Scientist: An arginine on a helix of our target, the FAD assembly factor SdhE from Oceanospirillaceae, borders a hydrophobic patch where an antibody Fv sits.

The target sequence is: MYSETDIKRLGWHCRRGMLELDVLLAPFLDQRFRSLPYEDQQRFEKLIECEDQDIFAWVMRNSEPEDPELQRIVNVILDDGQV

The starting Fv is: VH: QVQLQESGPGLVKPSETLSLTCTVSGGSISYYIYSWGWIRQPPGKGLEWIGSIFYNGITLYNPSLKSRVTISVDTSKNQFSLKMNSMTAADTAVYYCARGKMLFKPGLVLQLAGEKQYWGQGTLVTVSS VL: QSALTQPPSVSGAPGQRVAISCTGSSANIGAGNNVHWYQQLPRTAPKLLIYGNKNRASGVPDRFSGSQSGTSASLVITGLQPEDEADYFCQSFDNSLNALVFGTGTKVTVL

This is the structural model for those sequences.
């Protein structure tokens, strides 16, 4: 279970210095993360440990992650087929 | 349910500035994945996209109108607005506000529509002396 | 001059099939940009029917279908109903204009 301290720590890691990532990752953490199932919260933490260029290529749909866990969280962030 | 409602004057004199506001209810204008747009339709004619804005102020304009259009957002009021200078009779149209998906550059994320696209009812703006 | 061209009108009897073309270019549909379709009933706002070339919006009957090939797209209505009488618009993004563009519109008349 993620505490508010854990979420604050994740917030520092969401600041990547890349506009495209900063306008997605930080507001996703702030707006969606707390309401996610625990497994999706874990997937997000795994995603932000990846290299910026890989995350960028995935969110721009220039490539797909090989890892199905990363594929799922990218789709969740982009709000594909949901609400 | 998310609802959008246009407000502003229905009559504008030639050469003056149109000012419209779209009020969003049932959802937050600050939600990270949506863009907020203005579209117009002259009576009996087709649709023309005017421009769109994101919660953080990033704006994209139709280049044919860009020189006289300003779109702004006020997240504290859950509203976004259109100003169009130098109005002429050719600008008489129904003006709609709408929610779409975010558009980015480079690597353009082009999802104007999803299942939850919302439009306002439209407001007729007549340009007449 | 529109970036996306549609026939001005099509008609069909109830139960029949009608197709509406949306002709674009290498700068829009041909660049891989998605096509969306809208229905507009008289004196109402446009309503999304099809998004992402072929996906029906929530509540849209399966008699509406969309497809894309090359620089063009098509909306097909099968089993035409009187309530389908409306204006229909396609929409995409044009890379040369750097703008969202709508098609010229098609009036569907149910005979």
């Amino acid at each position: 279970m993620y505490s508010e301290t854990d979420i604050k720590r994740l917030g520092w890691h969401c600041r990547r210095g890349m506009l495209e990532l900063d306008v997605l990752l930080a507001p996703f953490l702030d707006q969606r993360f707390r309401s996610l199932p625990y497994e999706d919260q874990q997937r997000f933490e795994k995603l932000i440990e990846c290299e910026d260029q890989d995350i960028f290529a995935w969110v721009m749909r220039n490539s797909e992650p090989e890892d199905p866990e990363l594929q799922r969280i990218v789709n969740v962030i982009l709000d594909d087929g949901q609400v | 349910q998310v609802q959008l409602q246009e407000s502003g004057p229905g009559l504008v004199k030639p050469s003056e500035t149109l000012s419209l506001t779209c009020t969003v209810s049932g959802g937050s204008i600050s939600y990270y994945i949506y863009s907020w747009g203005w579209i117009r339709q002259p009576p009996g004619k087709g649709l023309e996209w005017i421009g769109s804005i994101f919660y953080n102020g990033i704006t994209l304009y139709n280049p044919s109108l860009k020189s006289r259009v300003t779109i702004s957002v006020d997240t504290s009021k859950n509203q976004f607005s259109l100003k169009m200078n130098s109005m002429t009779a050719a600008d008489t149209a129904v003006y709609y506000c709408a929610r779409g998906k975010m558009l980015f550059k480079p690597g353009l994320v082009l999802q104007l529509a999803g299942e939850k696209q919302y439009w306002g009812q439209g407001t007729l703006v007549t340009v007449s002396s | 001059q529109s970036a996306l061209t549609q026939p001005p009108s099509v008609s069909g009897a109830p139960g029949q099939r009608v197709a509406i073309s949306c002709t674009g270019s290498s700068a829009n549909i041909g660049a891989g940009n998605n096509v969306h379709w809208y229905q507009q009933l008289p004196r109402t706002a446009p309503k999304l029917l099809i998004y992402g070339n072929k996906n029906r919006a929530s509540g849209v009957p399966d008699r509406f279908s969309g497809s894309q090939s090359g620089t063009s797209a098509s909306l097909v209505i099968t089993g035409l109903q009187p309530e389908d009488e409306a204006d229909y618009f396609c929409q995409s993004f044009d890379n040369s204009l750097n703008a969202l563009v709508f098609g010229t519109g098609t009036k569907v008349t149910v005979l």

How do they meet?

Colleague: Every structure and binding effect here is predicted, and nothing is measured. Numbering is sequential along each chain, without an antibody scheme. CDR-H1 lies against the target's L24 to R32 stretch and I77 to D79, while CDR-H3 reaches target V23, M60 and L78 to D80.

Scientist: What does VH K101R with VL N34K do?

Colleague: It ranks higher and becomes the baseline. In CDR-H3, arginine keeps lysine's hydrogen bond to the target's L78 backbone, loses that to D79, and packs against D80 instead of forming a salt bridge. VL 34 makes no lasting contact either way, so the gain is unexplained.

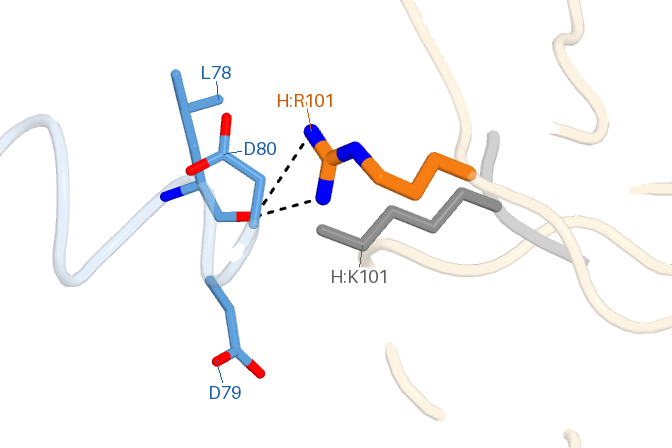
VH K101R beside target L78, D79 and D80, with the old side chain gray, the new one orange and target residues blue. Throughout, dashed lines are the polar contacts of just the one model drawn; some don't hold up in repeat predictions, and the text doesn't count them.

Scientist: And VH K105F with VL Y51H?

Colleague: The pair is predicted to be harmless, without benefit, so the baseline stays. Phenylalanine only grazes target M60, where lysine packs, and the VL framework loses a faint touch on target G81. VH R101 gains a salt bridge to target D80, perhaps compensating.

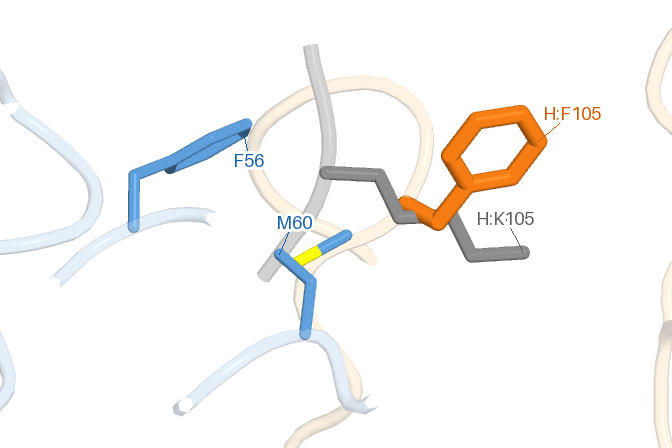
VH K105F near target F56 and M60.

Scientist: What about VH Y31F/Y32L, in CDR-H1?

Colleague: That variant ranks far worse and cannot be placed reliably. In the baseline, VH Y31 rests against target R32 and hydrogen-bonds to D79. VH Y32 nestles among target L24, P27, F28, Q31, R32 and I77, hydrogen-bonding to R32 and the I77 backbone. Losing both hydroxyls and a ring probably undermines this arrangement.

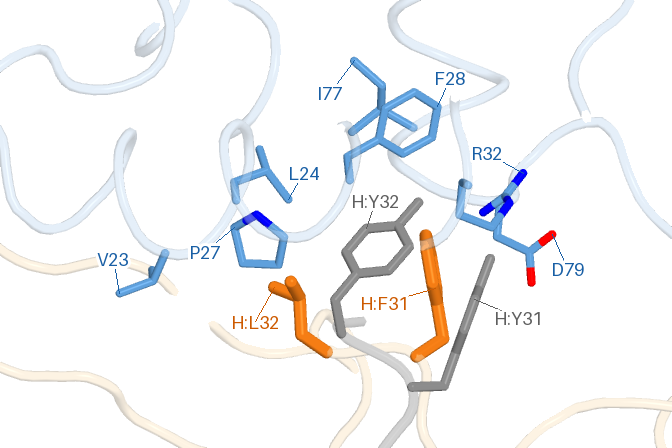
VH Y31F/Y32L among target L24, P27, F28, R32, I77 and D79.

Scientist: How does VH N56S with VL N98S fare?

Colleague: It ranks about level and is not kept. Neither position, in CDR-H2 and CDR-L3 respectively, steadily engages the target before or after. New CDR-H3 contacts with target E20 and V23 bring no evident advantage.

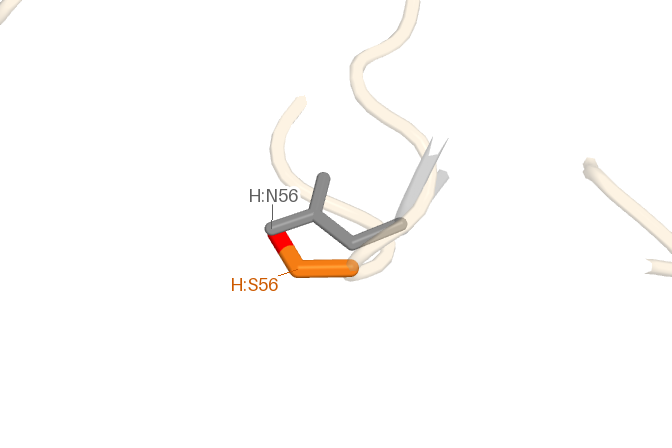
VH N56S, with no target residue close enough to draw.

Scientist: What happens with VH Y31N/E115K?

Colleague: It is computed to be strongly unfavorable, leaving no trustworthy pose. Asparagine is probably too short to span target R32 and D79 as tyrosine does. VH E115 in CDR-H3 has no stable target contact, though its charge reversal may contribute.

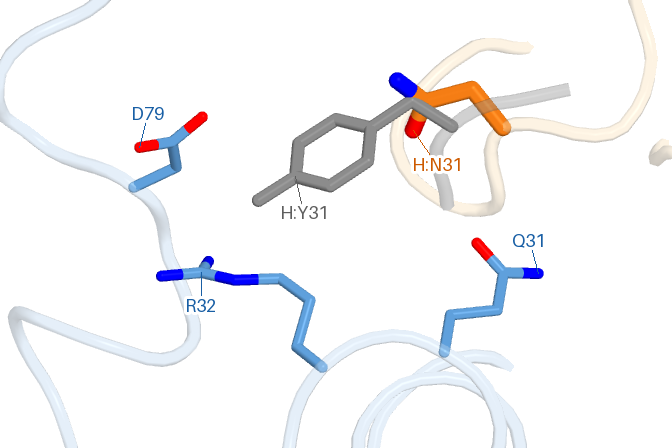
VH Y31N near target Q31, R32 and D79.

Scientist: And VH Y32F/L103M?

Colleague: This variant is predicted to bind much more weakly. Phenylalanine still lies against target L24, P27, F28 and Q31, but loses the hydrogen bonds and packing with R32 and I77. VH Y31 also releases target D79, and VH R101 comes away from target D80. With VH 103 making no steady contact, the missing hydroxyl is the likelier cause.

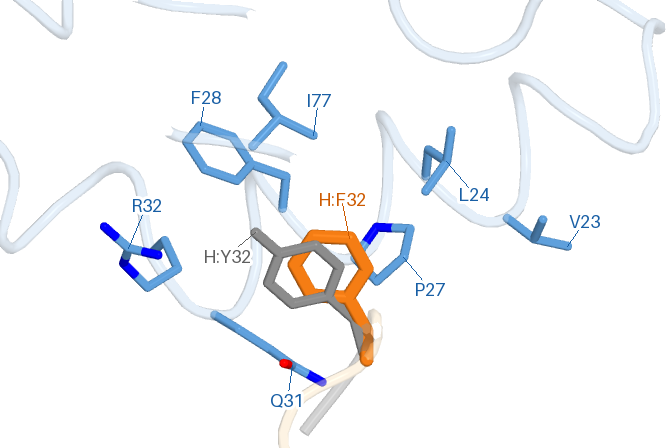
VH Y32F among target L24, P27, F28, Q31, R32 and I77.

Scientist: What of VH Y31K/E115Y?

Colleague: It ranks far lower, and its placement is uncertain. Lysine replaces the ring beside target R32 with a like charge, plausibly causing repulsion, although the edits cannot be separated.

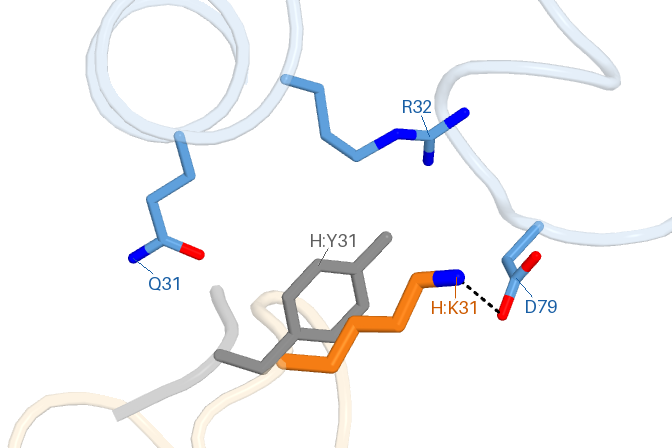
VH Y31K near target Q31, R32 and D79.

Scientist: How about VH Y32F/L103K?

Colleague: The pair is predicted to be very harmful. No dependable pose emerges, but the hydroxyl that bonds to target R32 and I77 is again absent. Lysine might also unsettle CDR-H3.

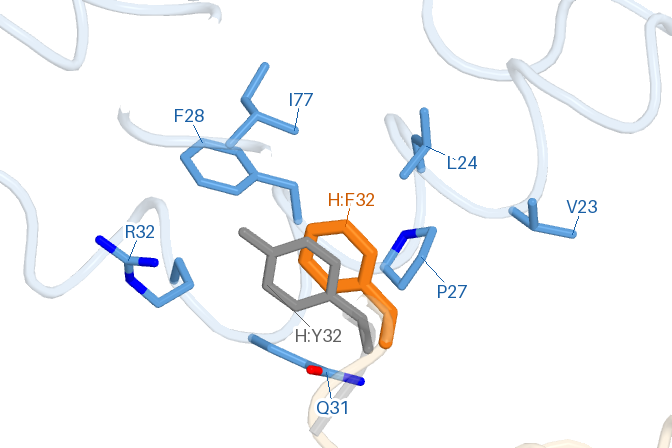
VH Y32F with target P27, F28, R32 and I77.

Scientist: And VH Y31N/L103I?

Colleague: It ranks much worse. Asparagine merely brushes target Q31, giving up R32 and D79, and neighboring VH Y32 loses its hydrogen bond to target R32. That suggests the tyrosines support each other. VH 103 remains disengaged, and a new backbone bond from VH G107 to target E20 does not make up the loss.

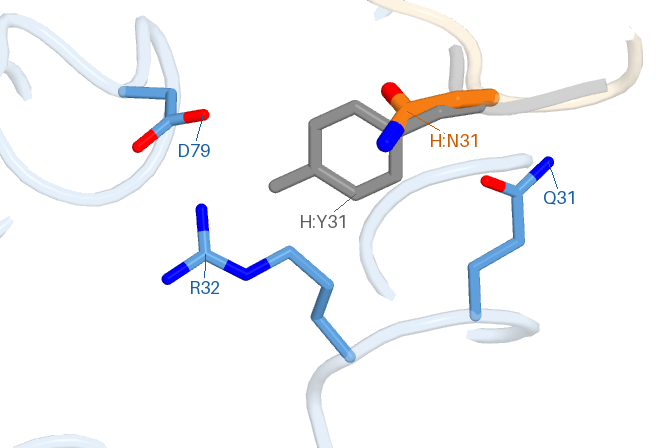
VH Y31N beside target Q31, R32 and D79.

Scientist: What does VH I33F/Y55T give?

Colleague: Binding is predicted to be far weaker, with no reliable pose. In the baseline, VH I33 packs against target L78, and VH Y55 in CDR-H2 skims target P27 and Q31. Phenylalanine may crowd the former spot, or threonine may leave a gap at the latter.

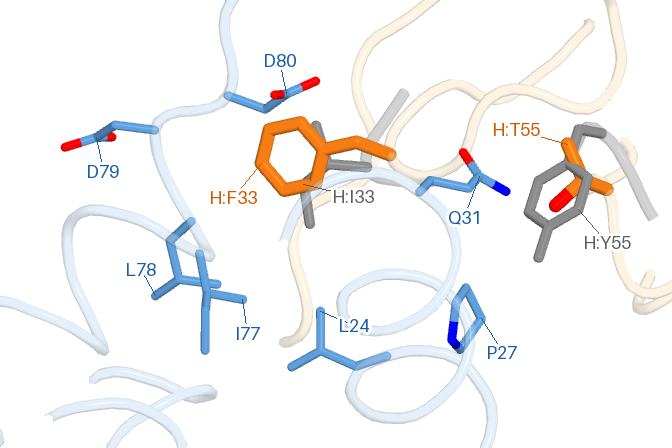
VH I33F/Y55T near target P27, Q31, L78 and D79.

Scientist: And VH N56S/R101H/F104Y?

Colleague: Together they are computed to be favorable, and all enter the baseline. Histidine keeps the bond to the target's L78 backbone but stops packing against D80. VH 104 moves from target V23 and L24 to R61 and D80, hydrogen-bonding to the latter, plausibly through its new hydroxyl. VH M102 now covers target V23, and VL K34 packs against target R61 and bonds to its backbone. VH S56 has no steady partner, and no edit can be credited alone.

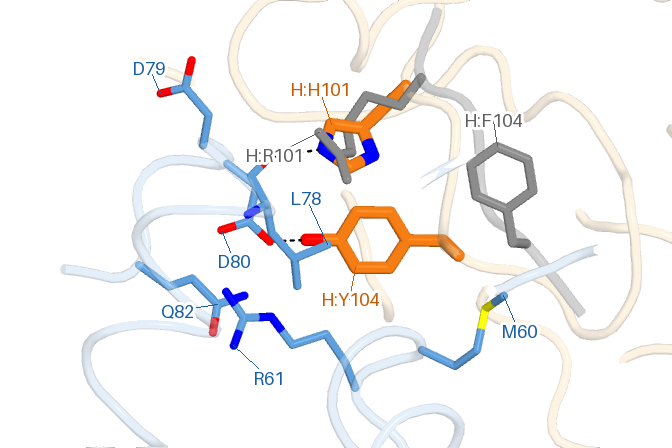
VH R101H/F104Y near target R61, L78 and D80, with the old binder overlaid on the new pose.

Scientist: What about VH F54N with VL Y51H?

Colleague: That ranks lower. VL Y51 by now packs against target D80 and bonds to its backbone, whereas the shorter histidine meets target Q82. The pose shifts, separating VH M102 from target V23 and VL K34 from target R61. VH F54 lacks a steady target contact but might support its loop.

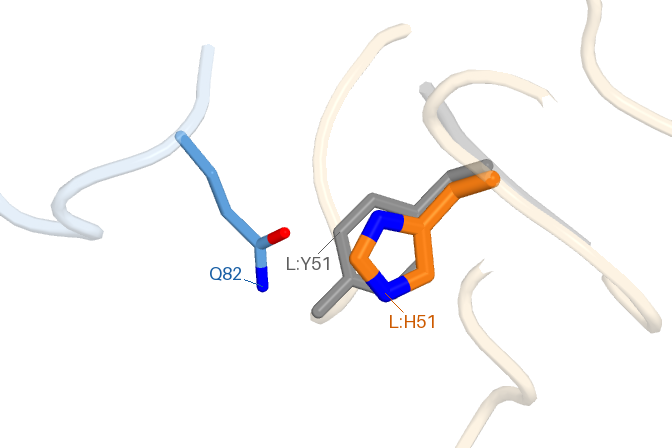
VL Y51H near target Q82, with the old binder overlaid on the new pose.

Scientist: How does VH Y32W/Y55H/L108K do?

Colleague: It is computed to be highly unfavorable, and the pose is unresolved. Tryptophan is bulkier and lacks tyrosine's hydroxyl, so it probably fits poorly between target F28, R32 and I77. The baseline's hydrogen bond from VH Y55 to target Q31 is also at risk, while VH L108 has no regular contact to lose.

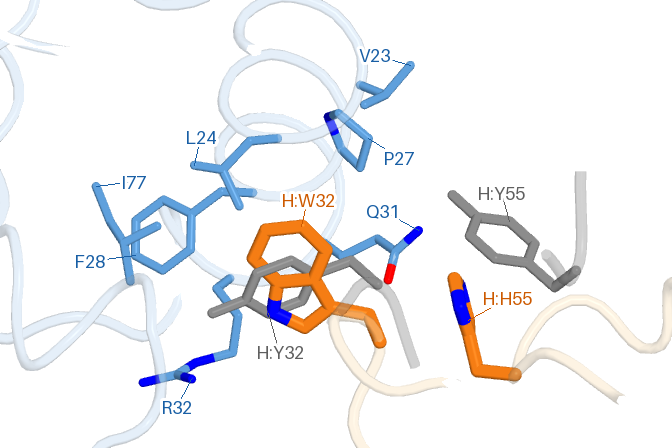
VH Y32W/Y55H among target P27, F28, Q31, R32 and I77.

Scientist: And VH Y32N with VL G32N?

Colleague: This variant ranks far lower, without a convincing pose. Small, polar asparagine presumably cannot replace a ring against target L24, P27 and F28. VL G32 in CDR-L1 only grazes target N62, and its edit's share is unknown.

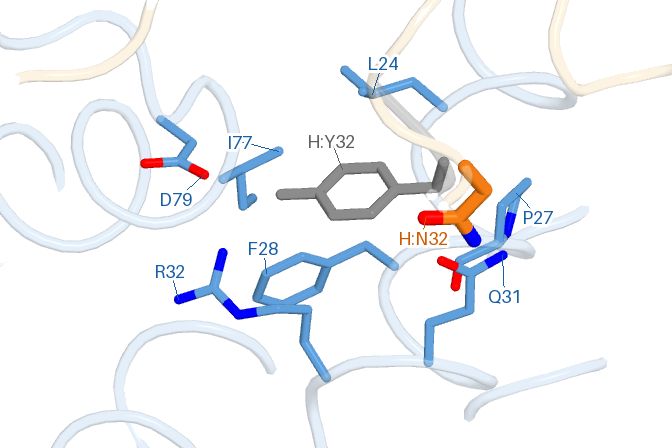
VH Y32N near target L24, P27, F28 and R32, with the variant overlaid on the earlier pose.

Scientist: What about VH Y31S/E115R with VL K34G?

Colleague: The combination is predicted to be severely harmful, and no clear placement results. Serine likely cannot maintain tyrosine's bonds to target R32 and D79, while glycine removes the side chain reaching target R61 and N62. The effect of VH E115R is unclear.

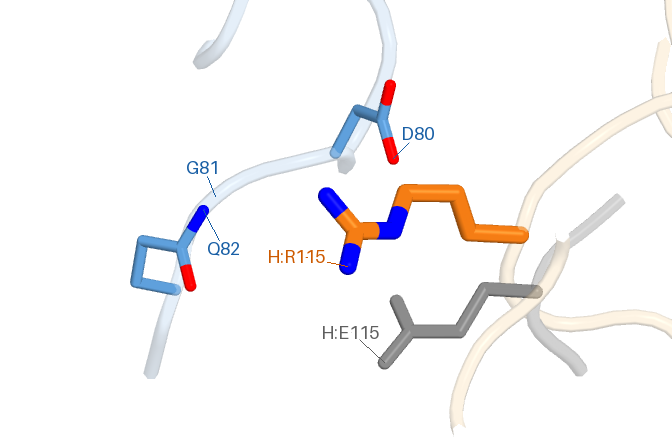
VH E115R near target D80, G81 and Q82.

Scientist: And VH G57A/I58P?

Colleague: It is predicted to bind more tightly and becomes the baseline. Neither CDR-H2 position has a steady contact beforehand, but now alanine rests on target V23 and proline on target L19. Added hydrophobic contact and a stiffer loop could both help.

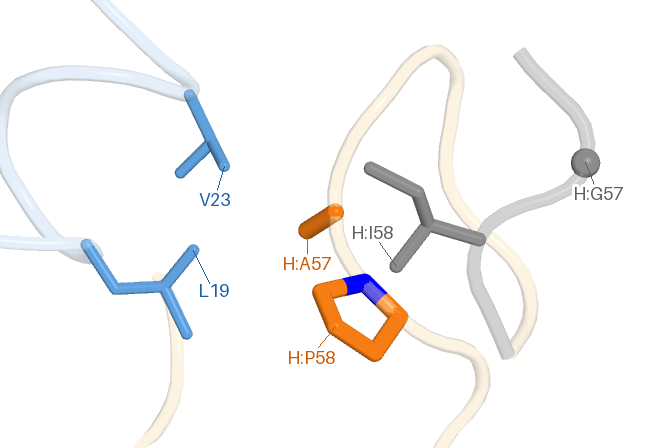
VH G57A/I58P beside target L19 and V23, with the old binder overlaid on the new pose.

Scientist: Which design is best overall?

Colleague: That one, carrying VH N56S/G57A/I58P/K101H/F104Y and VL N34K. It ranks far better than the start, with a confidently predicted interface.

Its sequence is: VH: QVQLQESGPGLVKPSETLSLTCTVSGGSISYYIYSWGWIRQPPGKGLEWIGSIFYSAPTLYNPSLKSRVTISVDTSKNQFSLKMNSMTAADTAVYYCARGHMLYKPGLVLQLAGEKQYWGQGTLVTVSS VL: QSALTQPPSVSGAPGQRVAISCTGSSANIGAGNKVHWYQQLPRTAPKLLIYGNKNRASGVPDRFSGSQSGTSASLVITGLQPEDEADYFCQSFDNSLNALVFGTGTKVTVL

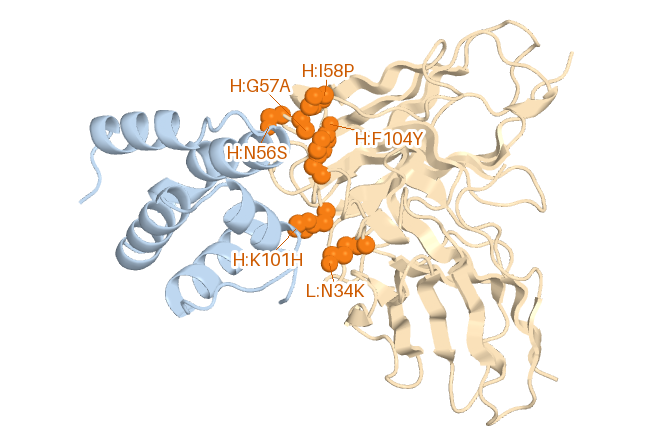
The final complex, with the target pale blue, the binder pale orange and side chains that differ from the start as orange spheres.

Scientist: So what does this target want?

Colleague: The predictions favor tyrosines at VH 31 and 32, offering rings for target R32 and the L24, P27 and F28 patch, and hydroxyls for target R32, D79 and the I77 backbone. Every variant replacing either ranks far worse, though each carries other edits.

Around them, they favor isoleucine at VH 33 and a hydrogen-bond donor at VH 101 for target L78, tyrosine at VH 55 for target P27, and compact nonpolar residues at VH 57 and 58 for target V23 and L19. Lysine at VL 34 reaches the target's R61 backbone. Tyrosine at VH 104 is less certain, since its contacts do not persist in the final model. Above all, the predictions argue against shrinking or enlarging the paired CDR-H1 tyrosines, or removing their hydroxyls.